# Shaping an antibody Fv against the helix-turn-helix domain of DesR

The surface this binder covers is made of short helices and their connecting loops, with lysine and arginine side chains projecting among small polar residues. It belongs to the LuxR-type helix-turn-helix domain of DesR, a transcriptional regulator from Bacillus subtilis. All structures and binding effects described here are computed predictions, not laboratory measurements.

Target sequence: LYSEANPLTDREKEVLELVADGKNTKEIAQELSIKSGTVRNYISMILEKLEVKNRIEAITRSKEKG

Starting Fv: VH: QVQLVQSGAEVKKPGSSVKVSCKASGGSSSNYAISWVRQAPGQGLEYLGEVFPDSGKTNYNKKFKGRVTITADKSTSTAYMELSSLRSEDTAVYYCARDEYDDDDGFDSIYYWGQGTMVTVSS VL: DVVMTQSPLSLPVTLGQPASISCRSSQSLLDEYGDSPLNWFQQRPGQSPRRLIYKASNRDSGVPDRFSGSGSGTDFTLKISRVEAEDVGVYYCMQDLREPETFGQGTKLEIK

Modelled complex:
């Protein structure tokens, strides 16, 4: 957990795991059966909650926390 | 080109249910959401929900959750929307719609529309 | 839910003149790439909706170049540089970033 005020939701964690596995937006959308816009929104929220600027930093932050 | 052909007009009594079909033909077998959108006479468009045919997974507008059931039969390329406990304000044209990916990043959004199905709820 | 507010709701236009329709969202529509999944649909009288613009500014194939979209985040605009008689109908914006998808109220374009 990076912040008590705004932790990642279970779905956000699931999306982040797929990002860390190297999946792109289309692949994540298809795997989770959600629209691409929804994937982009989850990633946007993940970036905000982790206080990082991009997917690469999100992956790095995720690995630091375990 | 994808075509979406919907079932014919329905006249229903309050309290009953209606099930509208939407058959997709042409285009890719890729898993694209089939969405349902309605339009009451003289009114705007209102999103009901969607189904992903490969998984059967659905997402509903919570305004209609509990009354709407959206399903898909991949073997027949047909999606269904069932609305229960009908009221007079459910009188509307019901459209099915399908997404299309428009770029390499996998962006998708509603692009193909069925012809619409008029559902009239009257006593 | 994201509320999409269009203005004007009624837009009488003289043939050959420009038209502009505003769409404002109650929440930012910026995705991780800096794009906004904001669509514009045209519904001619008696017809199903037709997509004109996707991702705020991308014109679909077969849509005349007199139609253009712009904007990002919360404020979006559809412009018609020279209105023609065939442009009569209702125009809707729709956001496709946050569940559930939501439409604006519609803008009825009429020739005066």
């Amino acid at each position: 957990l990076y912040s008590e005020a705004n932790p990642l939701t279970d779905r956000e964690k699931e999306v982040l795991e797929l990002v860390a596995d190297g999946k792109n937006t289309k692949e994540i959308a298809q795997e989770l059966s959600i629209k691409s816009g929804t994937v982009r929104n989850y990633i946007s929220m993940i970036l905000e909650k982790l206080e990082v600027k991009n997917r690469i930093e999100a992956i790095t932050r995720s690995k630091e926390k375990g | 080109q994808v075509q979406l052909v919907q079932s014919g007009a329905e006249v229903k009594k309050p309290g009953s249910s209606v099930k509208v079909s939407c058959k997709a033909s042409g285009g890719s077998s890729s898993n694209y959401a089939i969405s349902w959108v309605r339009q009451a006479p003289g009114q705007g468009l209102e999103y009901l929900g969607e189904v992903f045919p490969d998984s059967g997974k659905t997402n509903y507008n919570k305004k209609f959750k509990g009354r709407v059931t959206i399903t898909a039969d991949k073997s027949t390329s047909t999606a269904y929307m069932e609305l229960s406990s009908l009221r007079s304000e459910d009188t509307a044209v019901y459209y099915c719609a399908r997404d299309e990916y428009d770029d390499d990043d996998g962006f998708d959004s509603i692009y193909y529309w069925g012809q619409g199905t008029m559902v009239t709820v009257s006593s | 839910d994201v509320v999409m507010t269009q203005s004007p709701l009624s837009l009488p236009v003289t043939l050959g003149q420009p038209a502009s329709i505003s769409c404002r969202s109650s929440q930012s529509l910026l995705d991780e790439y800096g794009d906004s999944p904001l669509n514009w649909f045209q519904q001619r009288p008696g017809q199903s909706p037709r997509r004109l613009i996707y991702k705020a500014s991308n014109r679909d194939s077969g849509v005349p170049d007199r139609f253009s979209g712009s904007g990002s985040g919360t404020d979006f605009t559809l412009k018609i540089s020279r209105v023609e008689a065939e442009d009569v109908g209702v125009y809707y914006c729709m956001q496709d970033l946050r569940e559930p998808e939501t439409f604006g109220q519609g803008t009825k374009l009429e020739i005066k």

Numbering is sequential along each chain. Binder residues carry the label VH or VL, and unlabelled residues belong to the target. At the start, VH covers Ser33 to Ser36, with acidic residues from both chains surrounding Lys35, while VL lies across Thr38, Arg40 and Asn41 and reaches Arg55. Each variant is built on the current lead, initially this starting Fv.

## VH Ala33Pro with VL Asp35Glu, Pro37Gly and Glu101Asp

VH Ala33 grazes Lys35, VL Asp35 and VL Glu101 form salt bridges with Arg40 and Lys35 respectively, and VL Pro37 makes no lasting contact. The binder bearing these mutations is predicted to underperform the current lead. It cannot be placed reliably on the target, so contacts offer no explanation.

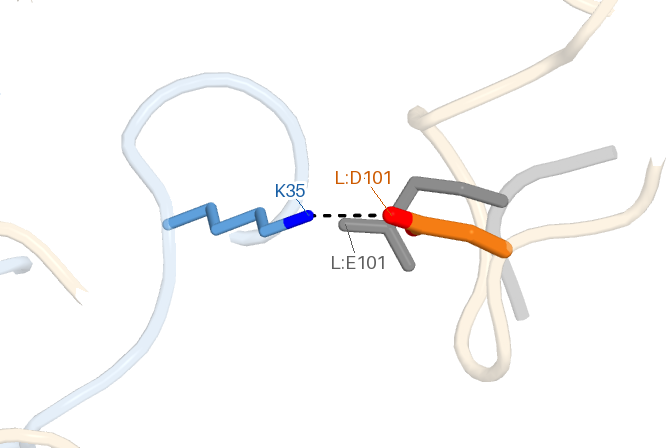
VL Glu101Asp beside Lys35, with the old side chain gray, the new one orange and the target blue. Only one of the repeated predictions is pictured each time, with dashes for its possible hydrogen bonds; the text counts only contacts that most of the models share.

## VH Lys57Arg with VL Pro37Gly, Leu97Phe and Glu101Leu

VH Lys57 rests on Ser33, near Arg11, and hydrogen-bonds to the Leu32 backbone. VL Leu97 covers Gly37, Arg40 and Asn41, VL Glu101 pairs with Lys35, and VL Pro37 has no steady partner. With these mutations, the modelled complex is far tighter, and the variant becomes the current lead.

VL Phe97 lies against Arg40 and Asn41, VH Arg57 stays on Ser33, and VL Glu99 gains a hydrogen bond to Thr38. VL Leu101 only brushes Lys35. Better packing may outweigh the salt bridges lost at VL 35 and 101, but this variant isolates no single mutation.

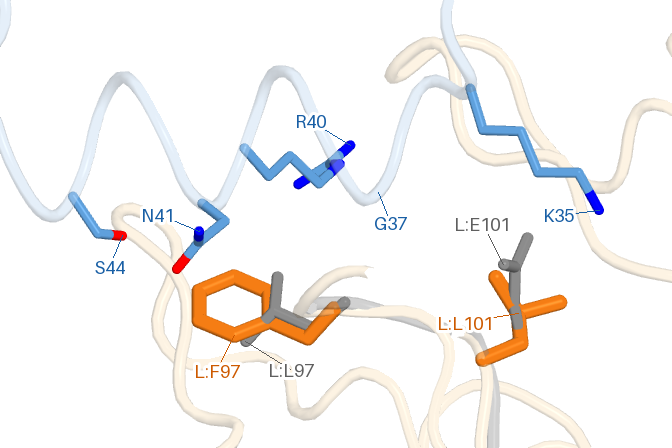
VL Leu97Phe and Glu101Leu with Lys35, Arg40 and Asn41.

## VH Arg57Ser and Ile110Leu with VL Tyr33Glu and Phe97Leu

VH Arg57 contacts Ser33, and VH Ile110 grazes Lys35. VL Tyr33 rests on Arg40 and hydrogen-bonds to Arg55, while VL Phe97 covers Arg40 and Asn41. Of the two designs, the better predicted binder is the current lead. VL Glu33 gains a salt bridge to Arg40, but VH Ser57 scarcely reaches Ser33 and VH Asp108 loses hydrogen bonds to Ser36, possibly a poor trade.

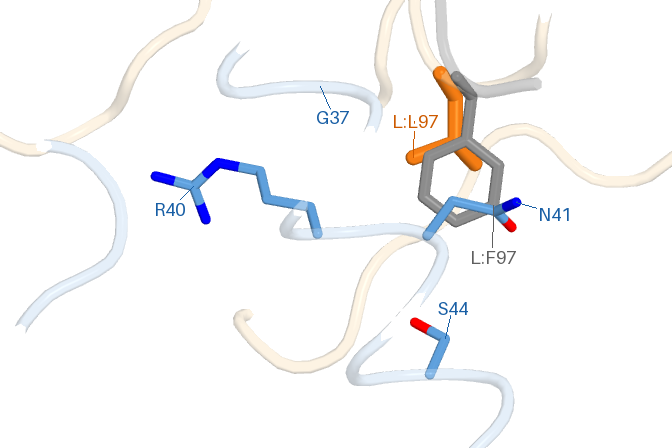
VL Phe97Leu with Gly37, Arg40, Asn41 and Ser44.

## VH Ile110Leu

VH Ile110, in light contact with Lys35, now changes alone. The prediction marks this as probably neutral, and the mutation is not kept. Leucine touches Lys35 just as lightly, suggesting that these isomers are interchangeable at this peripheral site.

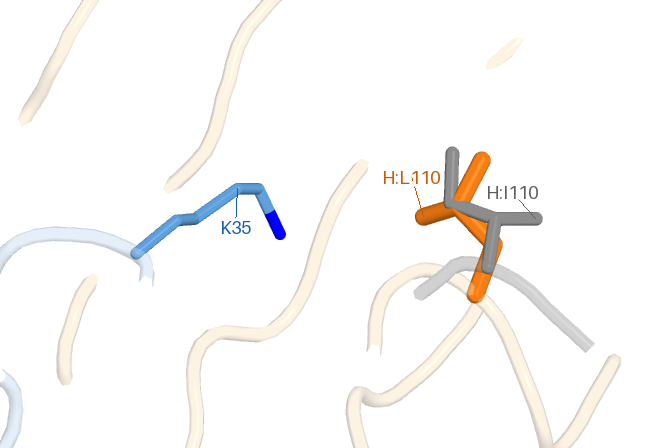
VH Ile110Leu beside Lys35.

## VH Asp54Gln with VL Tyr33Glu

VH Asp54 has no stable target contact, whereas VL Tyr33 touches Arg40 and Arg55. Set against the current lead, this variant is a stronger predicted binder, and both mutations carry forward.

VH Gln54 still lacks a partner, and VL Glu33 only skims the arginines. Elsewhere, VL Glu32 settles against Leu47 and VL Leu101 against Lys35. Negative charge near two arginines may help, although the two mutations' effects cannot be separated.

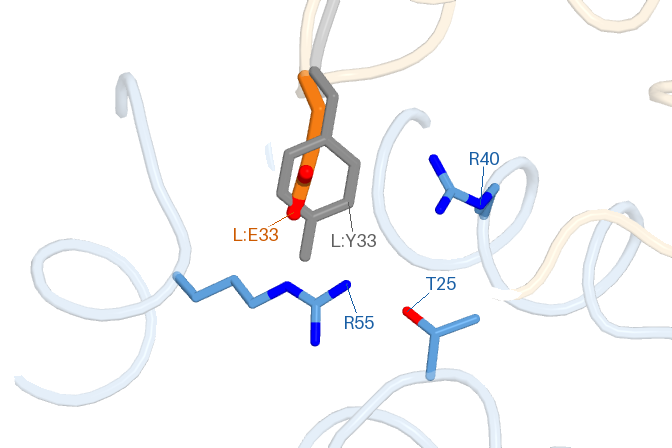
VL Tyr33Glu with Thr25, Arg40 and Arg55.

## VL Leu101Gln

VL Leu101 lies against Lys35. The binder bearing glutamine here is predicted to underperform the current lead by a wide margin. Glutamine hardly reaches the lysine, and the salt bridge from VH Asp99 disappears. Lysine has a long hydrocarbon stem, and leucine plausibly holds that stem so the charged tip meets its partners.

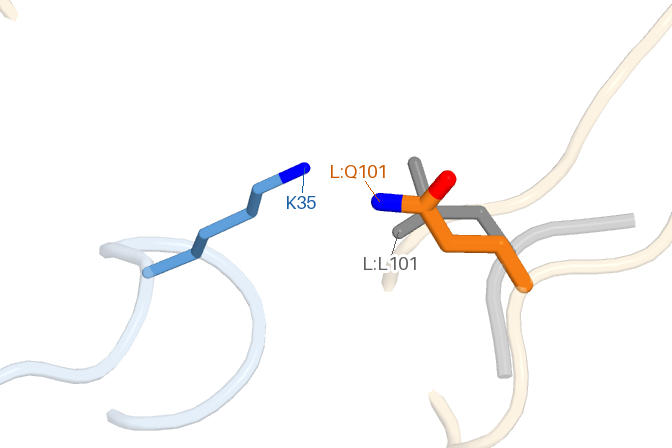
VL Leu101Gln beside Lys35.

## VH Ser35Tyr with VL Glu99Tyr

VH Ser35 hydrogen-bonds to Lys35, and VL Glu99 to Thr38. When both become tyrosine, the complex is expected to be far weaker. No dependable pose emerges, so crowding by the large rings is only a guess, and either mutation could be responsible.

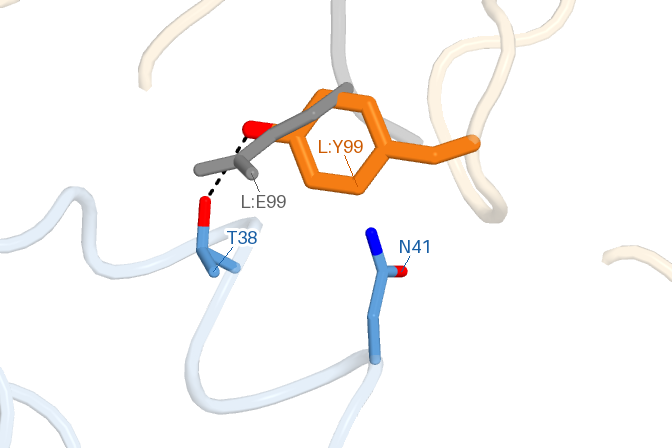
VL Glu99Tyr with Thr38 and Asn41.

## VL Phe97Leu

VL Phe97, spanning Arg40 and Asn41, returns to leucine on its own. Of the two designs, the current lead is by far the better predicted binder. Leucine keeps Asn41 but releases Arg40, and VL Glu99 loses its hydrogen bond to Thr38. The broad ring probably covers this helix face better, which suggests it contributed to the earlier gain.

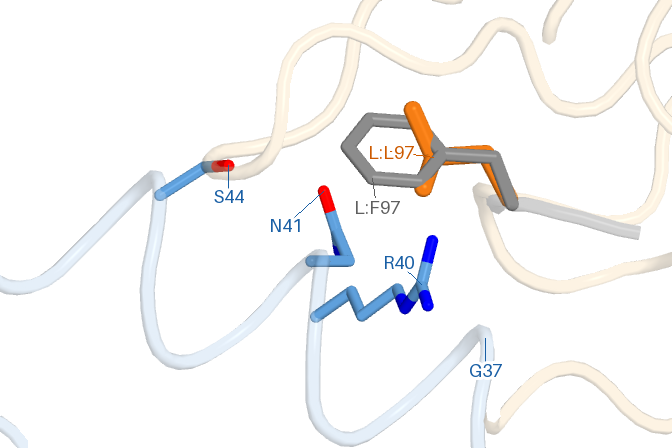
VL Phe97Leu beside Arg40 and Asn41.

## VH Asp99Leu and Ile110Leu with VL Glu32Asp and Phe97Leu

VH Asp99 pairs with Lys35, and VH Ile110 has no persistent contact. VL Glu32 lies along Ile43 and Leu47 and pairs with Arg55, while VL Phe97 covers Arg40 and Asn41. The prediction reads as a probable loss of binding.

VH Leu99 touches Lys35 without balancing its charge, the shorter VL Asp32 keeps Arg55 but misses Leu47, and VL Leu97 sits on Gly37. Any of these could contribute.

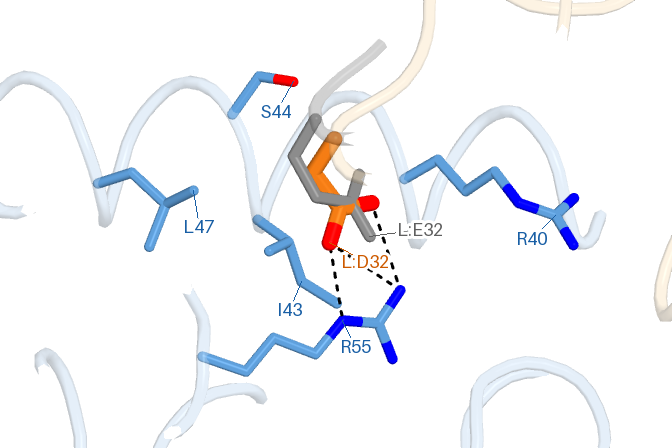
VL Glu32Asp with Ile43, Leu47 and Arg55.

## VL Asp31Gln and Glu32Gln

VL Asp31 forms a salt bridge with Arg40, and VL Glu32 with Arg55. Set against the current lead, the double-glutamine variant is a far weaker predicted binder. Its placement is uncertain, but removing two negative charges opposite arginines is a plausible cause.

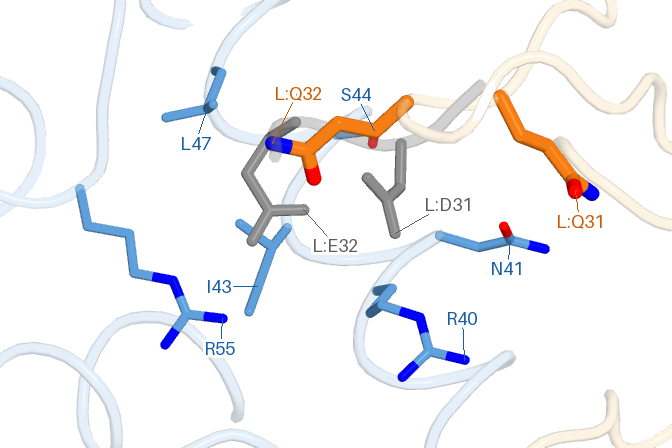
VL Asp31Gln and Glu32Gln with Arg40, Ile43, Leu47 and Arg55.

## VL Glu99Ser

VL Glu99 rests on Thr38 and hydrogen-bonds to it. The binder bearing serine is predicted to fall far behind the current lead. Serine makes no steady contact, and VL Leu101 loses its packing against Lys35. The new side chain seems too short to reach Thr38.

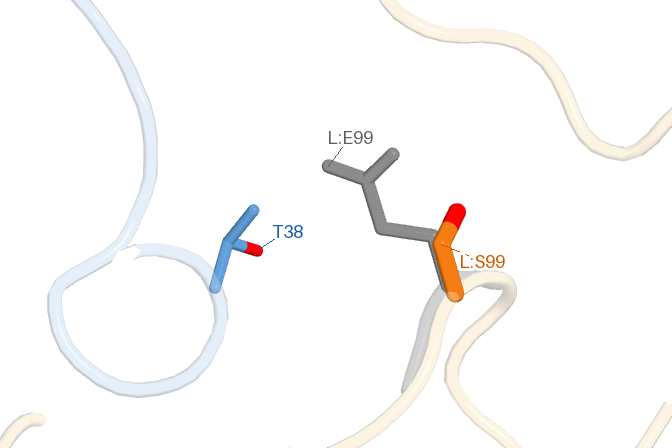
VL Glu99Ser beside Thr38.

## VH Phe52Met, Tyr101Asn and Asp105Glu with VL Arg98Thr

VH Phe52 covers Ser33, Ile34 and Lys35, and the VH Asp105 backbone hydrogen-bonds to Arg40. VH Tyr101 grazes Ser36, as VL Arg98 does Asn41. With these mutations, the computed complex is far weaker. Losing the ring at VH 52 may matter, but without a trustworthy pose the cause stays open.

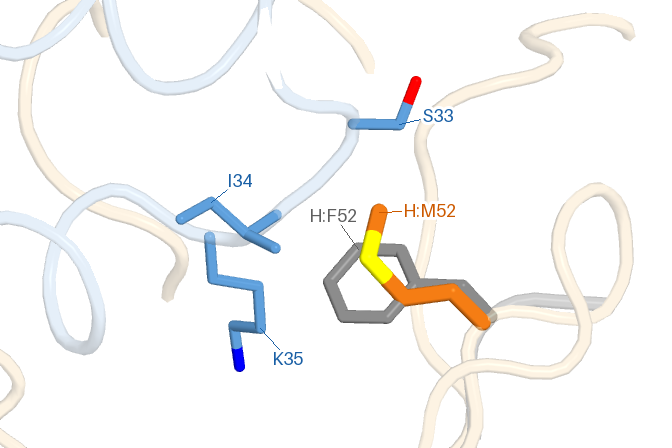
VH Phe52Met with Ser33, Ile34 and Lys35, the old binder overlaid on the new pose.

## VH Glu50Trp

VH Glu50 lies against Lys35 and forms a salt bridge with it. Between this variant and the current lead, the prediction favors the lead. Tryptophan contacts Ile34 and Lys35, but the binder shifts, and VH Ser35 and VH Ser55 lose their hydrogen bonds to the target. Added bulk apparently cannot replace the charge pair.

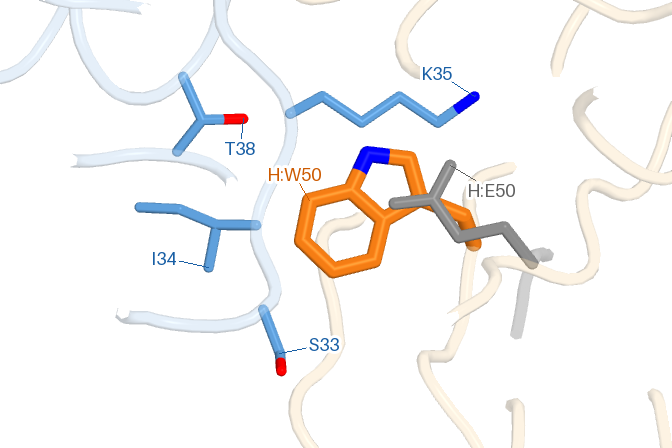
VH Glu50Trp with Ser33, Ile34, Lys35 and Thr38.

## VH Phe52Trp

VH Phe52 covers the loop from Ser33 to Lys35. The prediction marks the tryptophan variant as probably a better binder, and it becomes the current lead.

Tryptophan preserves that packing and adds a hydrogen bond to the Ser33 backbone, while VL Asp96 gains a salt bridge to Arg40. Loops often expose backbone carbonyls, so the indole NH, which phenylalanine lacks, is a likely source of the gain.

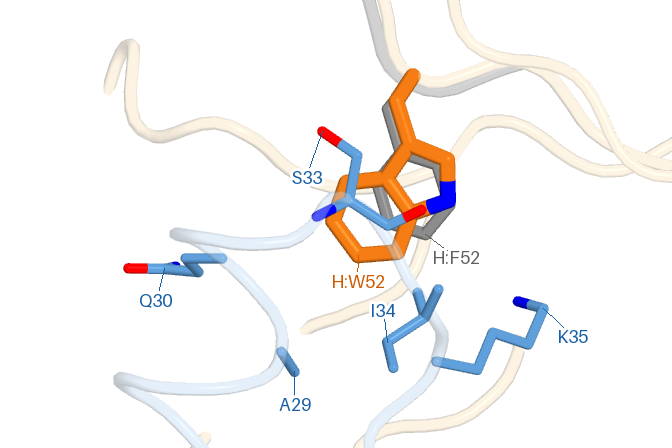
VH Phe52Trp with Ser33, Ile34 and Lys35.

## VH Asn31Thr, Trp52Leu, Ser55Thr and Phe107Asp

VH Asn31, VH Trp52 and VH Ser55 all hydrogen-bond to Ser33, and VH Phe107 leans on Arg40. Against the current lead, this variant is a much weaker predicted binder. The pose shifts, VH Leu52 moves onto Gln30 and Ser33, and VH Thr55 and VH Asp107 lose steady contact. Dismantling the bonds around Ser33 probably contributes.

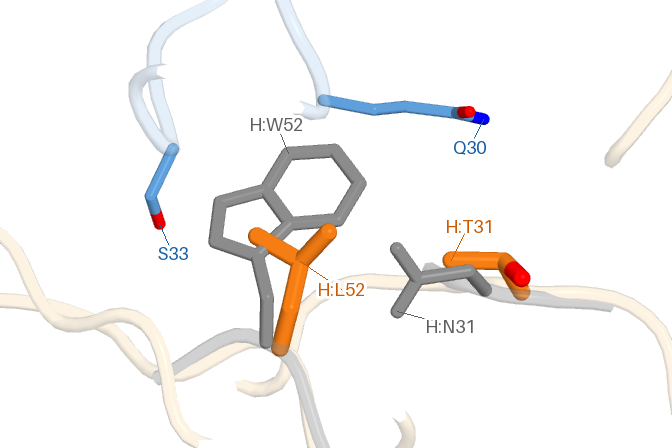
VH Trp52Leu and Asn31Thr with Gln30 and Ser33, the old binder overlaid on the new pose.

## VL Phe97Pro

VL Phe97 lies across Arg40 and Asn41. The binder bearing proline is predicted to underperform the current lead badly. A backbone hydrogen bond to Thr38 replaces the ring's packing, and VH Glu50 loses its salt bridge to Lys35. Small, rigid proline may reshape the loop and disturb how both chains sit.

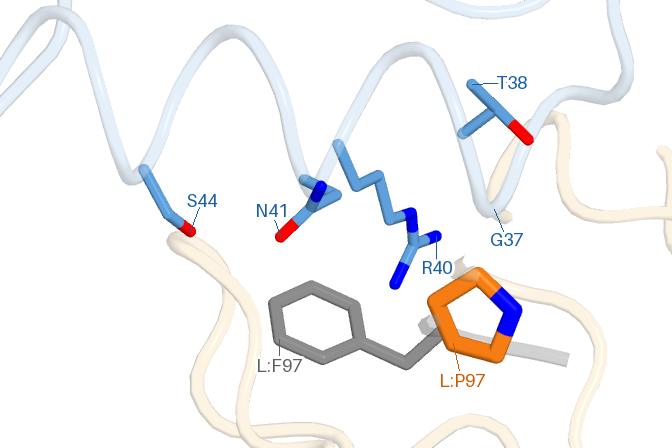
VL Phe97Pro with Thr38, Arg40 and Asn41.

## VH Ser30His

VH Ser30 just brushes Gln30. When histidine is introduced, predicted binding is essentially unchanged, and the current lead stays. Histidine also only brushes Gln30, so this rim position probably has room to spare.

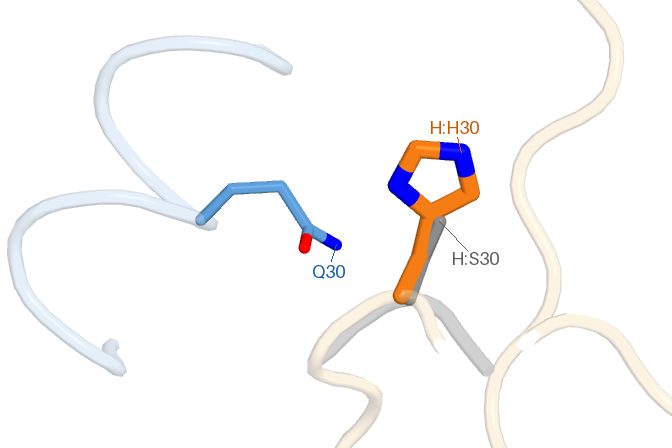
VH Ser30His beside Gln30.

## VH Ile110Tyr with VL Phe97Gln

VH Ile110 grazes Lys35, and VL Phe97 covers Arg40 and Asn41. Of the two designs, the current lead is expected to bind better. VL Gln97 hydrogen-bonds to Arg40 and Asn41, while VH Tyr110 remains peripheral. The new bonds may not repay the lost aromatic packing, though the tyrosine could also play a part.

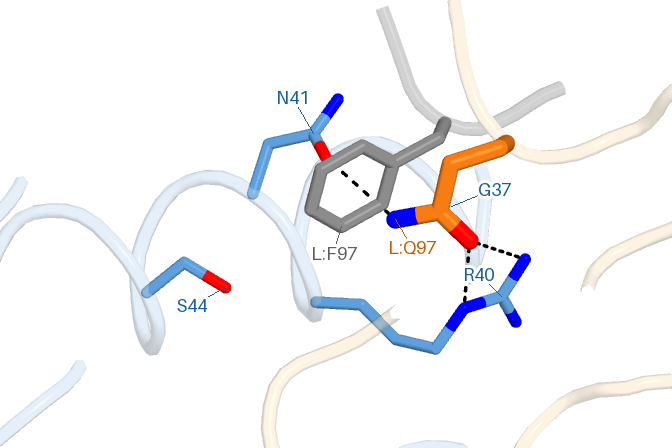
VL Phe97Gln with Gly37, Arg40, Asn41 and Ser44.

## VH Glu50Gln

VH Glu50, paired with Lys35, becomes a neutral residue of similar shape. Set against the current lead, the variant is a far weaker predicted binder. Glutamine still touches Lys35, but the salt bridge is gone, as are hydrogen bonds from VH Ser35 and VH Trp52. Together with the tryptophan result at VH 50, this points to a need for negative charge.

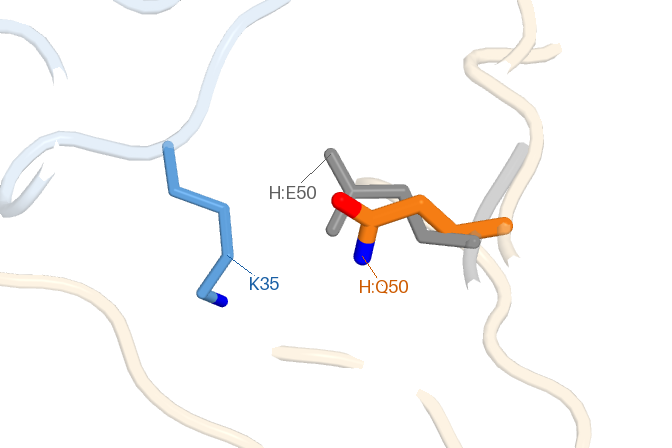
VH Glu50Gln beside Lys35.

## The resulting design

The best design is the VH Phe52Trp variant, predicted to bind far better than the start, with a confidently modelled interface. It also carries VH Asp54Gln and Lys57Arg, and VL Tyr33Glu, Pro37Gly, Leu97Phe and Glu101Leu.

Final Fv: VH: QVQLVQSGAEVKKPGSSVKVSCKASGGSSSNYAISWVRQAPGQGLEYLGEVWPQSGRTNYNKKFKGRVTITADKSTSTAYMELSSLRSEDTAVYYCARDEYDDDDGFDSIYYWGQGTMVTVSS VL: DVVMTQSPLSLPVTLGQPASISCRSSQSLLDEEGDSGLNWFQQRPGQSPRRLIYKASNRDSGVPDRFSGSGSGTDFTLKISRVEAEDVGVYYCMQDFREPLTFGQGTKLEIK

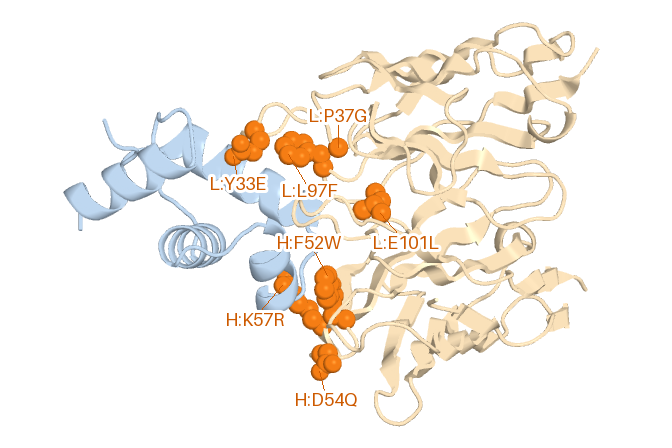
The final complex, with the target pale blue, the binder pale orange and the mutated side chains as orange spheres.

## What DesR wants from a binder

The predictions favor meeting the target's basic side chains with both charge and packing. Lys35 takes salt bridges from VH Glu50 and VH Asp99, a hydrogen bond from VH Ser35, and hydrophobic support from VL Leu101. Arg40 takes acids at VL 31 and 96 and aromatic rings at VL 97 and VH 107. Arg55 pairs with glutamates at VL 32 and 33.

Single mutations give the firmest predicted preferences: glutamate at VH 50, tryptophan at VH 52 over the Ser33 loop, phenylalanine at VL 97, glutamate reaching Thr38 from VL 99, and leucine at VL 101. The predictions argue against neutralizing the central acids, giving up these rings, shortening VL 99 or making VL 101 polar. The peripheral VH 30 and VH 110 accept the single mutations tried there, with no predicted benefit.